User: The target is a DUF3806 domain-containing protein from Pseudomonadota: MNKLLCAFLLLISGAAMSSDQKVYFPSSQDIEALAHQRAVIEKLLSPSDLESKYITAPGKLGTLRAVIAANMFKANQTFELQCMGVVLGDAFVLDMGFHWVVVEDEYGRDFALRYKDTSVIVFPITMISKRVERGETVDVFDLYNGVANGFEEISSKKPNKL

The starting minibinder is: SEAEARRLAEELREFMREHGIREEFYRVYLGPEGEPPTVLNPDGNLNFLDPDDPDLGADLSPEERERFRELLMELVRAIIELQ

The predicted pose of the binder on its target:
């Protein structure tokens, strides 16, 4: 009775140890969806800023810092807060060896960042929103540098601190 | 090595199970033999513990939080070194 349940659970655990996630490159529709979210932030910039400092990682972070400091989006504006997360993700892509991927697993389908050719995956889109929604003060340079410092320690490479 | 990464992944998963650490913070997939484990950080924080994070799902002691951090960083290091 209990022995059969234990054997069944062990077999389930063995099967569940196999990966059932899928990680793949964004489709053209996925790229367009990211661009749409990114545009929510980019439309706040003058054309001059958009074409100059914003194209760098520090410029993206400075833009996010300014938007946050202005209280442009409230805690209940989850979509707009996550649009800031897309721009934060772009900063990781630009300077830290990440690229956008789609992760599909039992929890759903999400945009994420894969580190180089490794199986290390980070989800930038909610990094700002979850902190703002909890009423926390957000320092986007600290968020960025926290990731950079972690990878410096792991890889023995100098981080791209801003 | 892949074997070391898999051992660390198994150890980290066991630690998470023993201490009630929720998979919403970190998910570890072992995958088929010949492939490295996958670490997902849905929380997006590679400085892995926010000691005040209410969503961690467990009342970890300072020593247990340090052990979790050590296991996670060792696993991530082992995965990256496979490259």
């Amino acid at each position: 009775m209990n022995k059969l349940l234990c054997a069944f659970l062990l077999l389930i655990s063995g099967a569940a140890m196999s990966s059932d996630q899928k990680v793949y490159f964004p489709s053209s529709q996925d790229i367009e969806a990211l661009a749409h979210q990114r545009a929510v932030i980019e439309k706040l910039l003058s054309p001059s800023d958009l074409e100059s400092k914003y194209i760098t990682a520090p410029g993206k972070l400075g833009t996010l810092r300014a938007v946050i400091a202005a209280n442009m989006f409230k805690a209940n504006q989850t979509f707009e807060l996550q649009c800031m997360g897309v721009v934060l993700g772009d900063a990781f892509v630009l300077d830290m060896g990440f690229h956008w991927v789609v992760v599909e697993d039992e929890y759903g389908r999400d945009f994420a960042l894969r580190y180089k050719d490794t199986s290390v995956i980070v989800f930038p889109i909610t990094m700002i929103s979850k902190r703002v929604e909890r009423g926390e003060t957000v320092d986007v340079f600290d968020l960025y540098n926290g990731v950079a410092n972690g990878f410096e320690e792991i890889s023995s490479k100098k981080p791209n601190k801003l | 090595s892949e074997a070391e990464a898999r051992r660390l992944a198994e150890e980290l998963r066991e630690f998470m199970r023993e201490h009630g650490i929720r998979e919403e913070f970190y998910r570890v997939y072992l995958g088929p033999e010949g492939e490295p484990p996958t670490v997902l950080n849905p929380d997006g924080n590679l400085n892995f513990l926010d000691p005040d994070d209410p969503d961690l799902g467990a009342d970890l002691s300072p020593e247990e939080r340090e052990r979790f951090r050590e296991l996670l960083m060792e696993l991530v290091r082992a995965i990256i070194e496979l490259q």

Where do they meet?

Advisor: The binder's second strand pairs with the target's backbone at Ser119 and Ile121. Its first strand reaches target Asp105 and Tyr107, and its second helix covers target Val120 and Ile154. All structures and binding outcomes here are computed, and none has been measured.

User: Binder Arg27 forms a salt bridge with target Asp105 and rests against Tyr107. As a first step, is Arg27His likely to strengthen binding?

Advisor: No, it is predicted to weaken it. Histidine keeps the tyrosine contact but loses the salt bridge, probably because it is shorter and mostly uncharged.

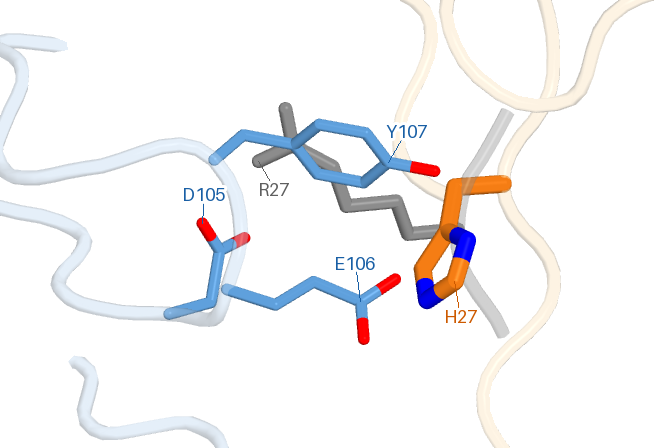
Arg27His beside target Asp105 and Tyr107, with the old side chain gray, the new one orange and target residues blue. Each close-up shows one of several predicted models, with close polar atoms joined by dashes; only those that persist from model to model count as bonds in the text.

User: Binder Ile79, in the second helix, touches target Ser119 and Val120. Is the effect of Ile79Leu on affinity positive, negative, or null?

Advisor: Null, as modelled. Leucine touches the same residues, so either hydrophobic shape seems to fit. The starting design remains the current lead.

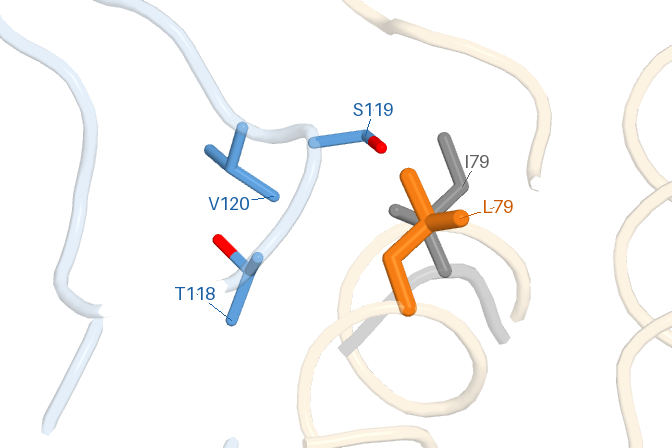
Ile79Leu beside target Thr118, Ser119 and Val120.

User: Binder Leu40, in the second strand, lies against target Ile121 and Phe123. Which way does binding move with Leu40Tyr?

Advisor: Downward, the predictions say. The variant cannot be placed reliably, so its contacts are unknown. The ring may be too bulky beside the paired strands.

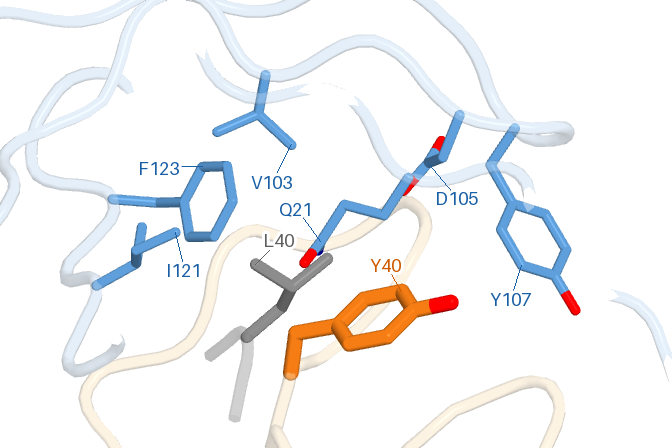
Leu40Tyr among target Val103, Ile121 and Phe123.

User: Binder Glu23, in a loop, only grazes target Tyr107. Should Glu23Arg bind worse than the current lead?

Advisor: No, it is predicted to bind far better, and it is carried forward. Arginine also just grazes the tyrosine, so direct contact does not explain the gain, though contacts appear elsewhere, such as binder Leu40 with target Val103. Removing a negative charge near target Asp105 and Glu106 may relieve repulsion.

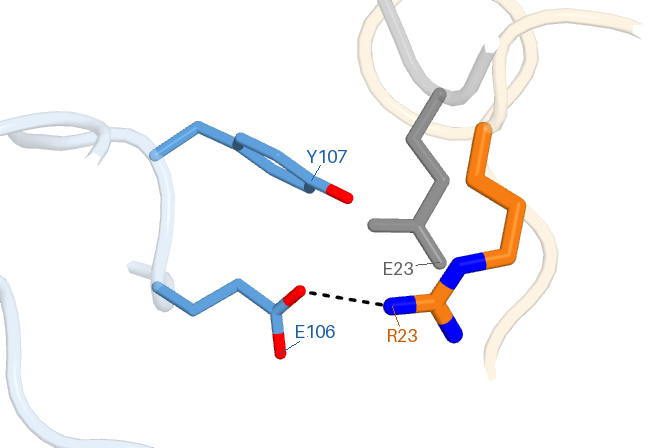
Glu23Arg near target Glu106 and Tyr107.

User: Binder Asn41, in the second strand, shares a backbone hydrogen bond with target Ile121. Does Asn41Ile improve complementarity?

Advisor: Yes, computed binding improves greatly, and the substitution joins the current lead. The backbone now bonds to target Phe123 as well, and binder Arg27 gains a salt bridge with target Asp110. Isoleucine's branched side chain favors strand geometry, which may steady the pairing.

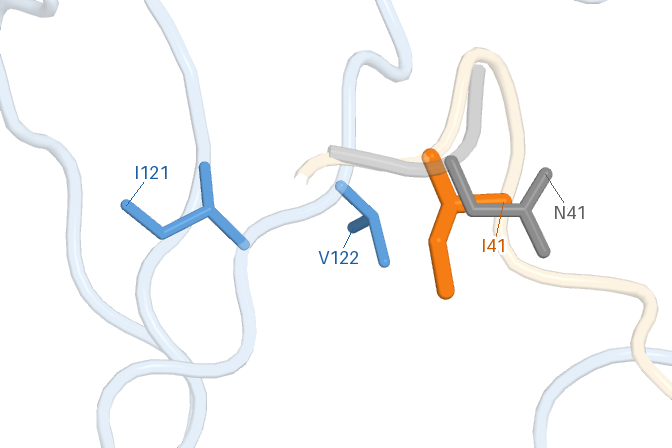
Asn41Ile beside target Ile121 and Val122.

User: Binder Gly44, in a loop, brushes target Val122, Gly146, Val147 and Phe151. With Gly44Ala, is there a gain, a loss, or no real change?

Advisor: No real change is predicted, so glycine stays. The added methyl meets target Val122 and Val147, apparently fitting without adding much.

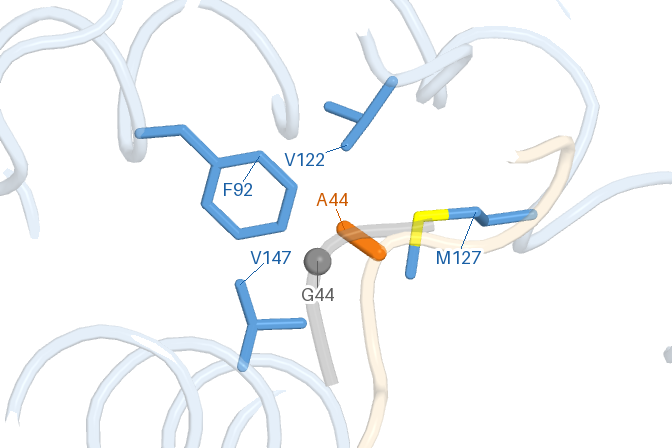
Gly44Ala among target Val122, Met127 and Val147.

User: At that same lightly touching glycine, is Gly44Glu likely to strengthen binding?

Advisor: No, it is expected to weaken it severely. Glutamate presses against target Met127 and Val147, and binder Asp52 loses a backbone hydrogen bond with target Arg134. A larger, charged group is probably costly in this hydrophobic spot.

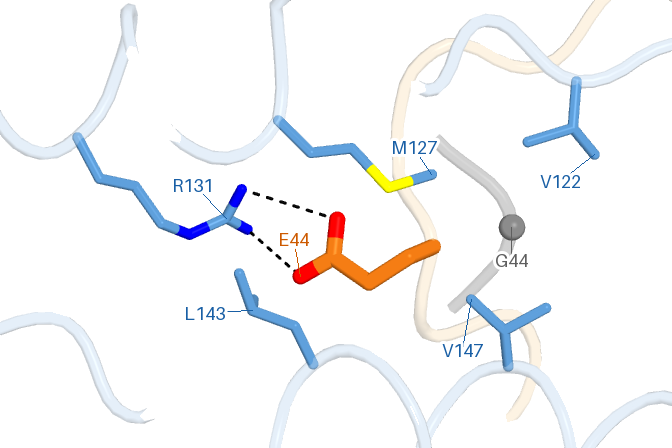
Gly44Glu among target Met127, Arg131 and Val147.

User: Binder Pro54, in a loop, leans on target Arg134. How does Pro54Ile affect affinity?

Advisor: Negatively, as computed. Isoleucine finds no lasting contact and the binder shifts, gaining a salt bridge to target Glu106 but losing the one to Asp110. Proline's rigidity may hold the loop in shape.

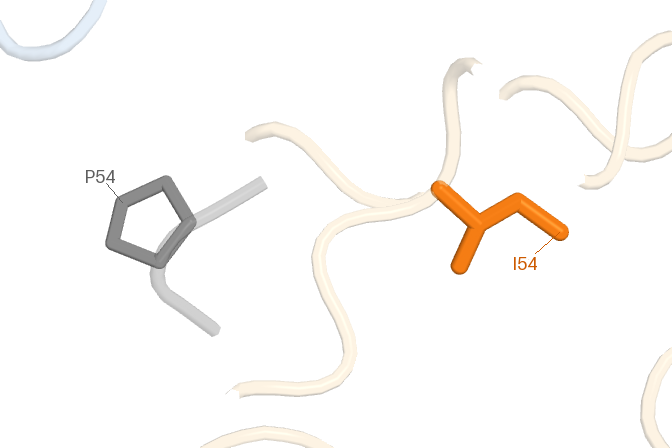
Pro54Ile, with the old binder laid onto the new pose and no target residue close enough to draw.

User: Binder Val39, in the second strand, pairs its backbone with target Ser119 and Ile121 and touches Val120. In which direction does Val39Ser take binding?

Advisor: Sharply downward in the predictions. The binder adopts a different pose, where serine has no steady target contact. Although the hydrogen bonds belong to the backbone, they seem to depend on a hydrophobic, strand-favoring side chain.

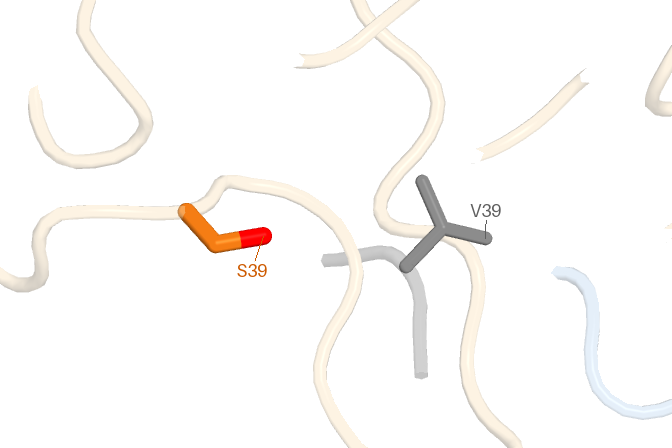
Val39Ser, with the old binder laid onto the new pose and no target residue within drawing range.

User: Should Val39Lys, replacing that same strand-pairing valine, bind worse than the current lead?

Advisor: Yes, it is predicted to bind far worse. No dependable binding arrangement emerges. With both small polar serine and long charged lysine faring badly, valine's compact, nonpolar shape probably matters.

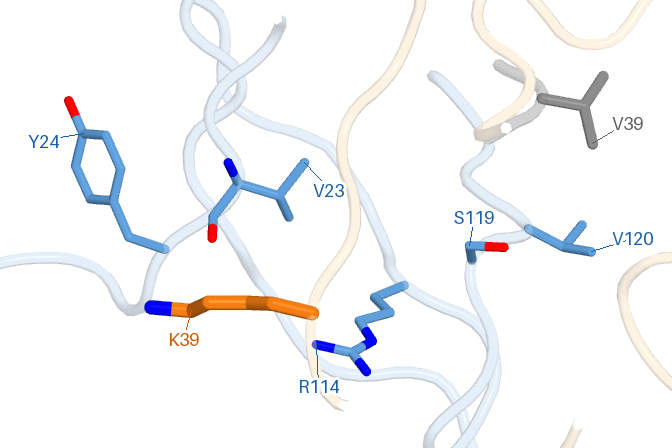
Val39Lys laid onto the earlier design's pose, near target Arg114, Ser119 and Val120.

User: Binder Asp53, in a loop, forms a salt bridge with target Lys130. Does Asp53Ala improve the fit?

Advisor: No, modelled binding worsens. Alanine makes no steady contact, and the binder shifts, with binder Arg27 losing target Asp110. The charge pair probably helps anchor the loop.

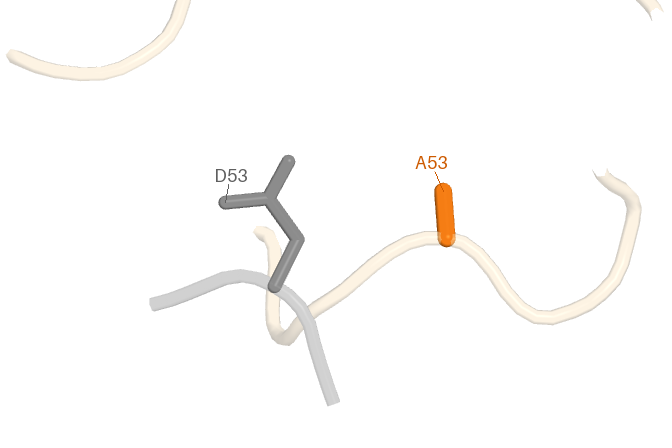
Asp53Ala, with the old binder laid onto the new pose and no target residue near enough to show.

User: Binder Leu46, in a loop, sits against target Gly150, Phe151 and Ile154. Say we make Leu46Gly: gain, loss, or no real change?

Advisor: A predicted loss. Glycine forms a backbone hydrogen bond with target Gly146, which apparently cannot replace leucine's hydrophobic cover of the target helix.

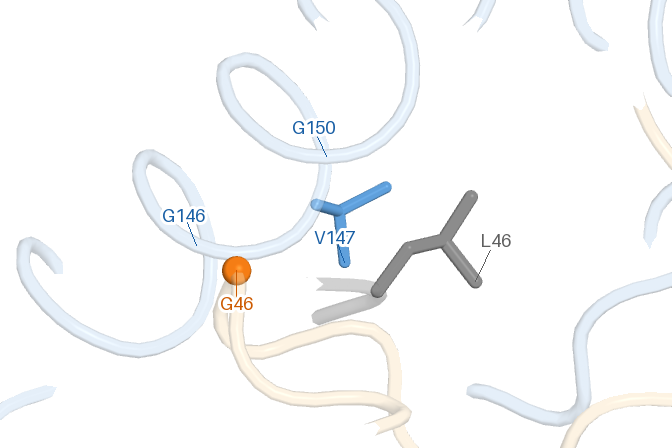
Leu46Gly near target Gly146, Val147 and Gly150, with the old binder laid onto the new pose.

User: Binder Met73, in the second helix, touches target Ile154. Is Met73Arg likely to strengthen binding?

Advisor: Yes, stronger binding is predicted, and it joins Glu23Arg + Asn41Ile in the current lead. Arginine keeps the contact and adds a salt bridge with target Glu153. Its long stem and charged tip likely suit these adjacent hydrophobic and acidic residues. Elsewhere, the backbone bond to target Phe123 passes from binder Ile41 to Pro42.

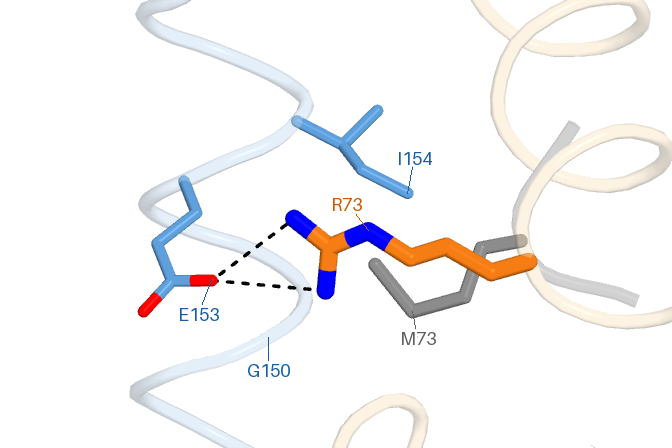
Met73Arg beside target Gly150, Glu153 and Ile154.

User: Binder Asn45, in a loop, rests on target Gly146. Is the effect of Asn45Asp positive, negative, or null?

Advisor: Null for predicted affinity, so asparagine stays. The similarly sized aspartate makes the same contact, suggesting that the added charge matters little here.

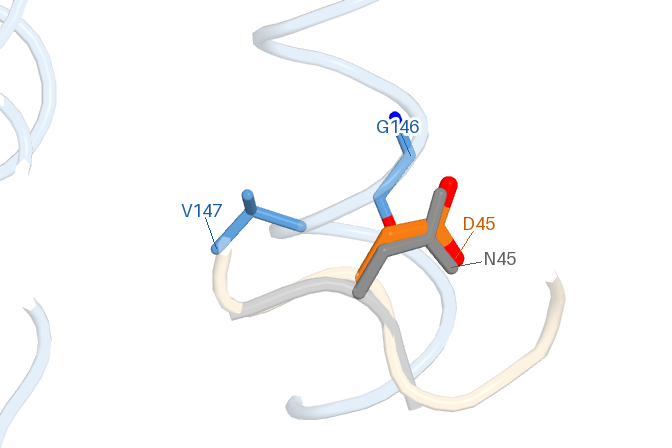
Asn45Asp beside target Gly146 and Val147.

User: Returning to binder Asp53 and its salt bridge with target Lys130, which way does binding go with Asp53Glu?

Advisor: Downward, as modelled. Glutamate keeps the charge but holds no steady target contact. Taken with the alanine result, this suggests that the bridge needs aspartate's shorter reach as well as its charge.

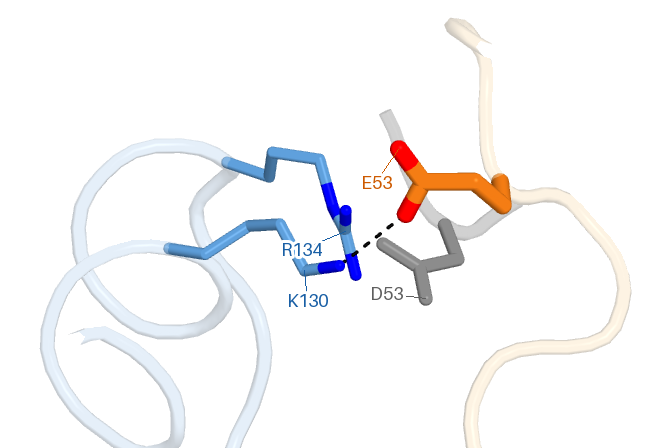
Asp53Glu near target Lys130 and Arg134.

User: Binder Arg23 still only skims target Tyr107. Should Arg23Gln bind worse than the current lead?

Advisor: No, it is expected to bind about as well, and arginine stays. Glutamine skims the same tyrosine. This supports the idea that the earlier gain comes from removing glutamate more than from adding a positive charge.

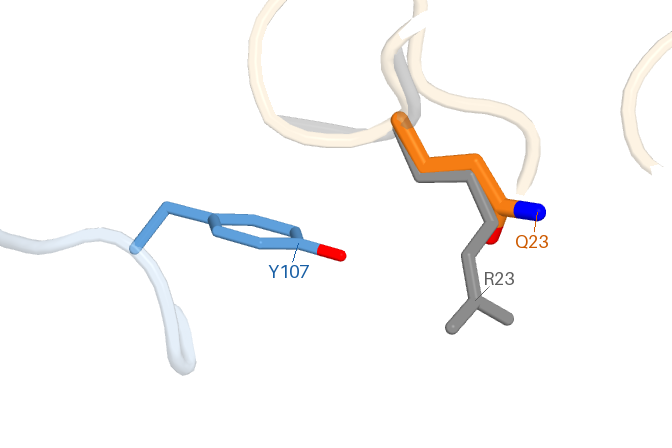
Arg23Gln near target Tyr107.

User: Binder Leu40 now lies against target Ile121 alone. Does Leu40Asp improve complementarity?

Advisor: No, computed binding is essentially unchanged, so leucine stays. Aspartate touches target Ile121 and Phe123 and hydrogen-bonds to Gln21, but sits near the like charge of target Asp105, and these effects may cancel. Given the tyrosine result, size seems more limiting here than polarity.

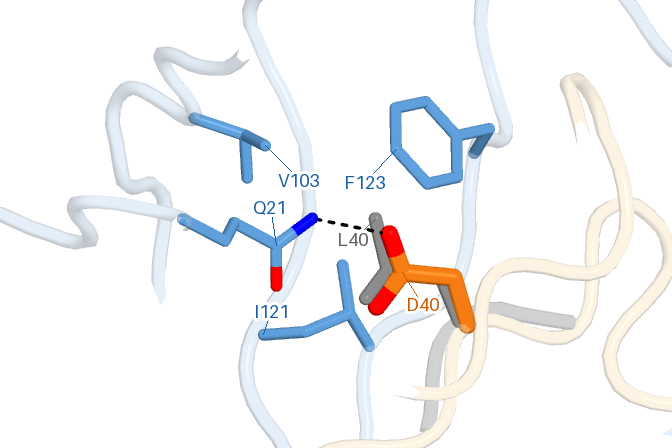
Leu40Asp among target Gln21, Ile121 and Phe123.

User: Binder Ile41 keeps its backbone bond to target Ile121. If the next step is Ile41Trp, is that a gain, a loss, or no real change?

Advisor: A large predicted loss. The variant has no reliable placement from which to read contacts. Tryptophan is much larger than isoleucine or asparagine and may obstruct the strand pairing.

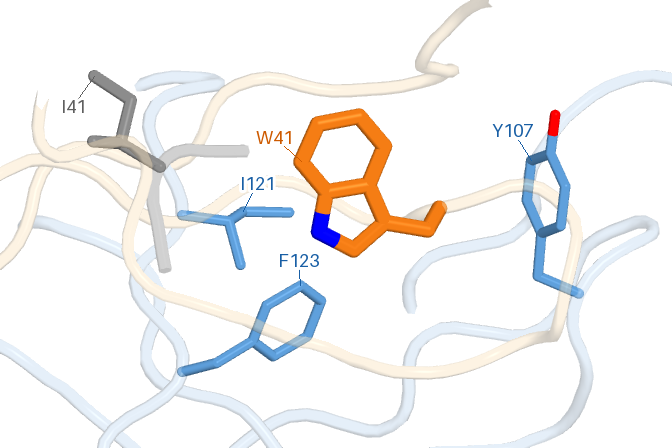
Ile41Trp laid onto the earlier design's pose, near target Tyr107, Ile121 and Phe123.

User: Which design comes out best overall?

Advisor: Glu23Arg + Asn41Ile + Met73Arg, which is predicted to bind far better than the start. Its sequence is: SEAEARRLAEELREFMREHGIRREFYRVYLGPEGEPPTVLIPDGNLNFLDPDDPDLGADLSPEERERFRELLRELVRAIIELQ

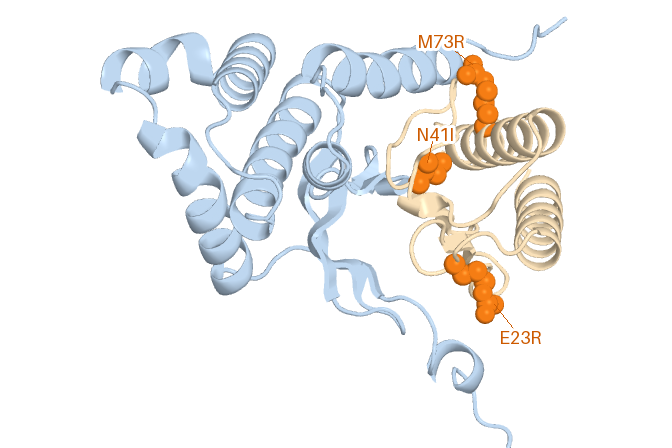
The final complex, with the target pale blue, the binder pale orange and the side chains of Glu23Arg + Asn41Ile + Met73Arg as orange spheres.

User: What does this target want from a binder?

Advisor: The predictions favor a strand paired along target Ser119 to Phe123, with compact, branched hydrophobic residues at binder positions 39 and 41, namely valine and isoleucine. Between them, position 40 accepts leucine or aspartate. They also favor hydrophobic cover of the target helix by binder Leu46, while binder position 79 takes isoleucine or leucine.

Around that core, they favor matched charges: binder Arg27 with target Asp105 and Asp110, binder Arg73 with target Glu153, and binder Asp53 with target Lys130, with binder Pro54 kept alongside. Arginine and glutamine serve about equally at binder position 23.

On the binder, the predictions argue against glutamate at 23 or 44, serine or lysine at 39, bulky aromatics at 40 or 41, and glycine at 46. They also disfavor disturbing the salt bridges at 27 and 53, even with a substitution as mild as Asp53Glu.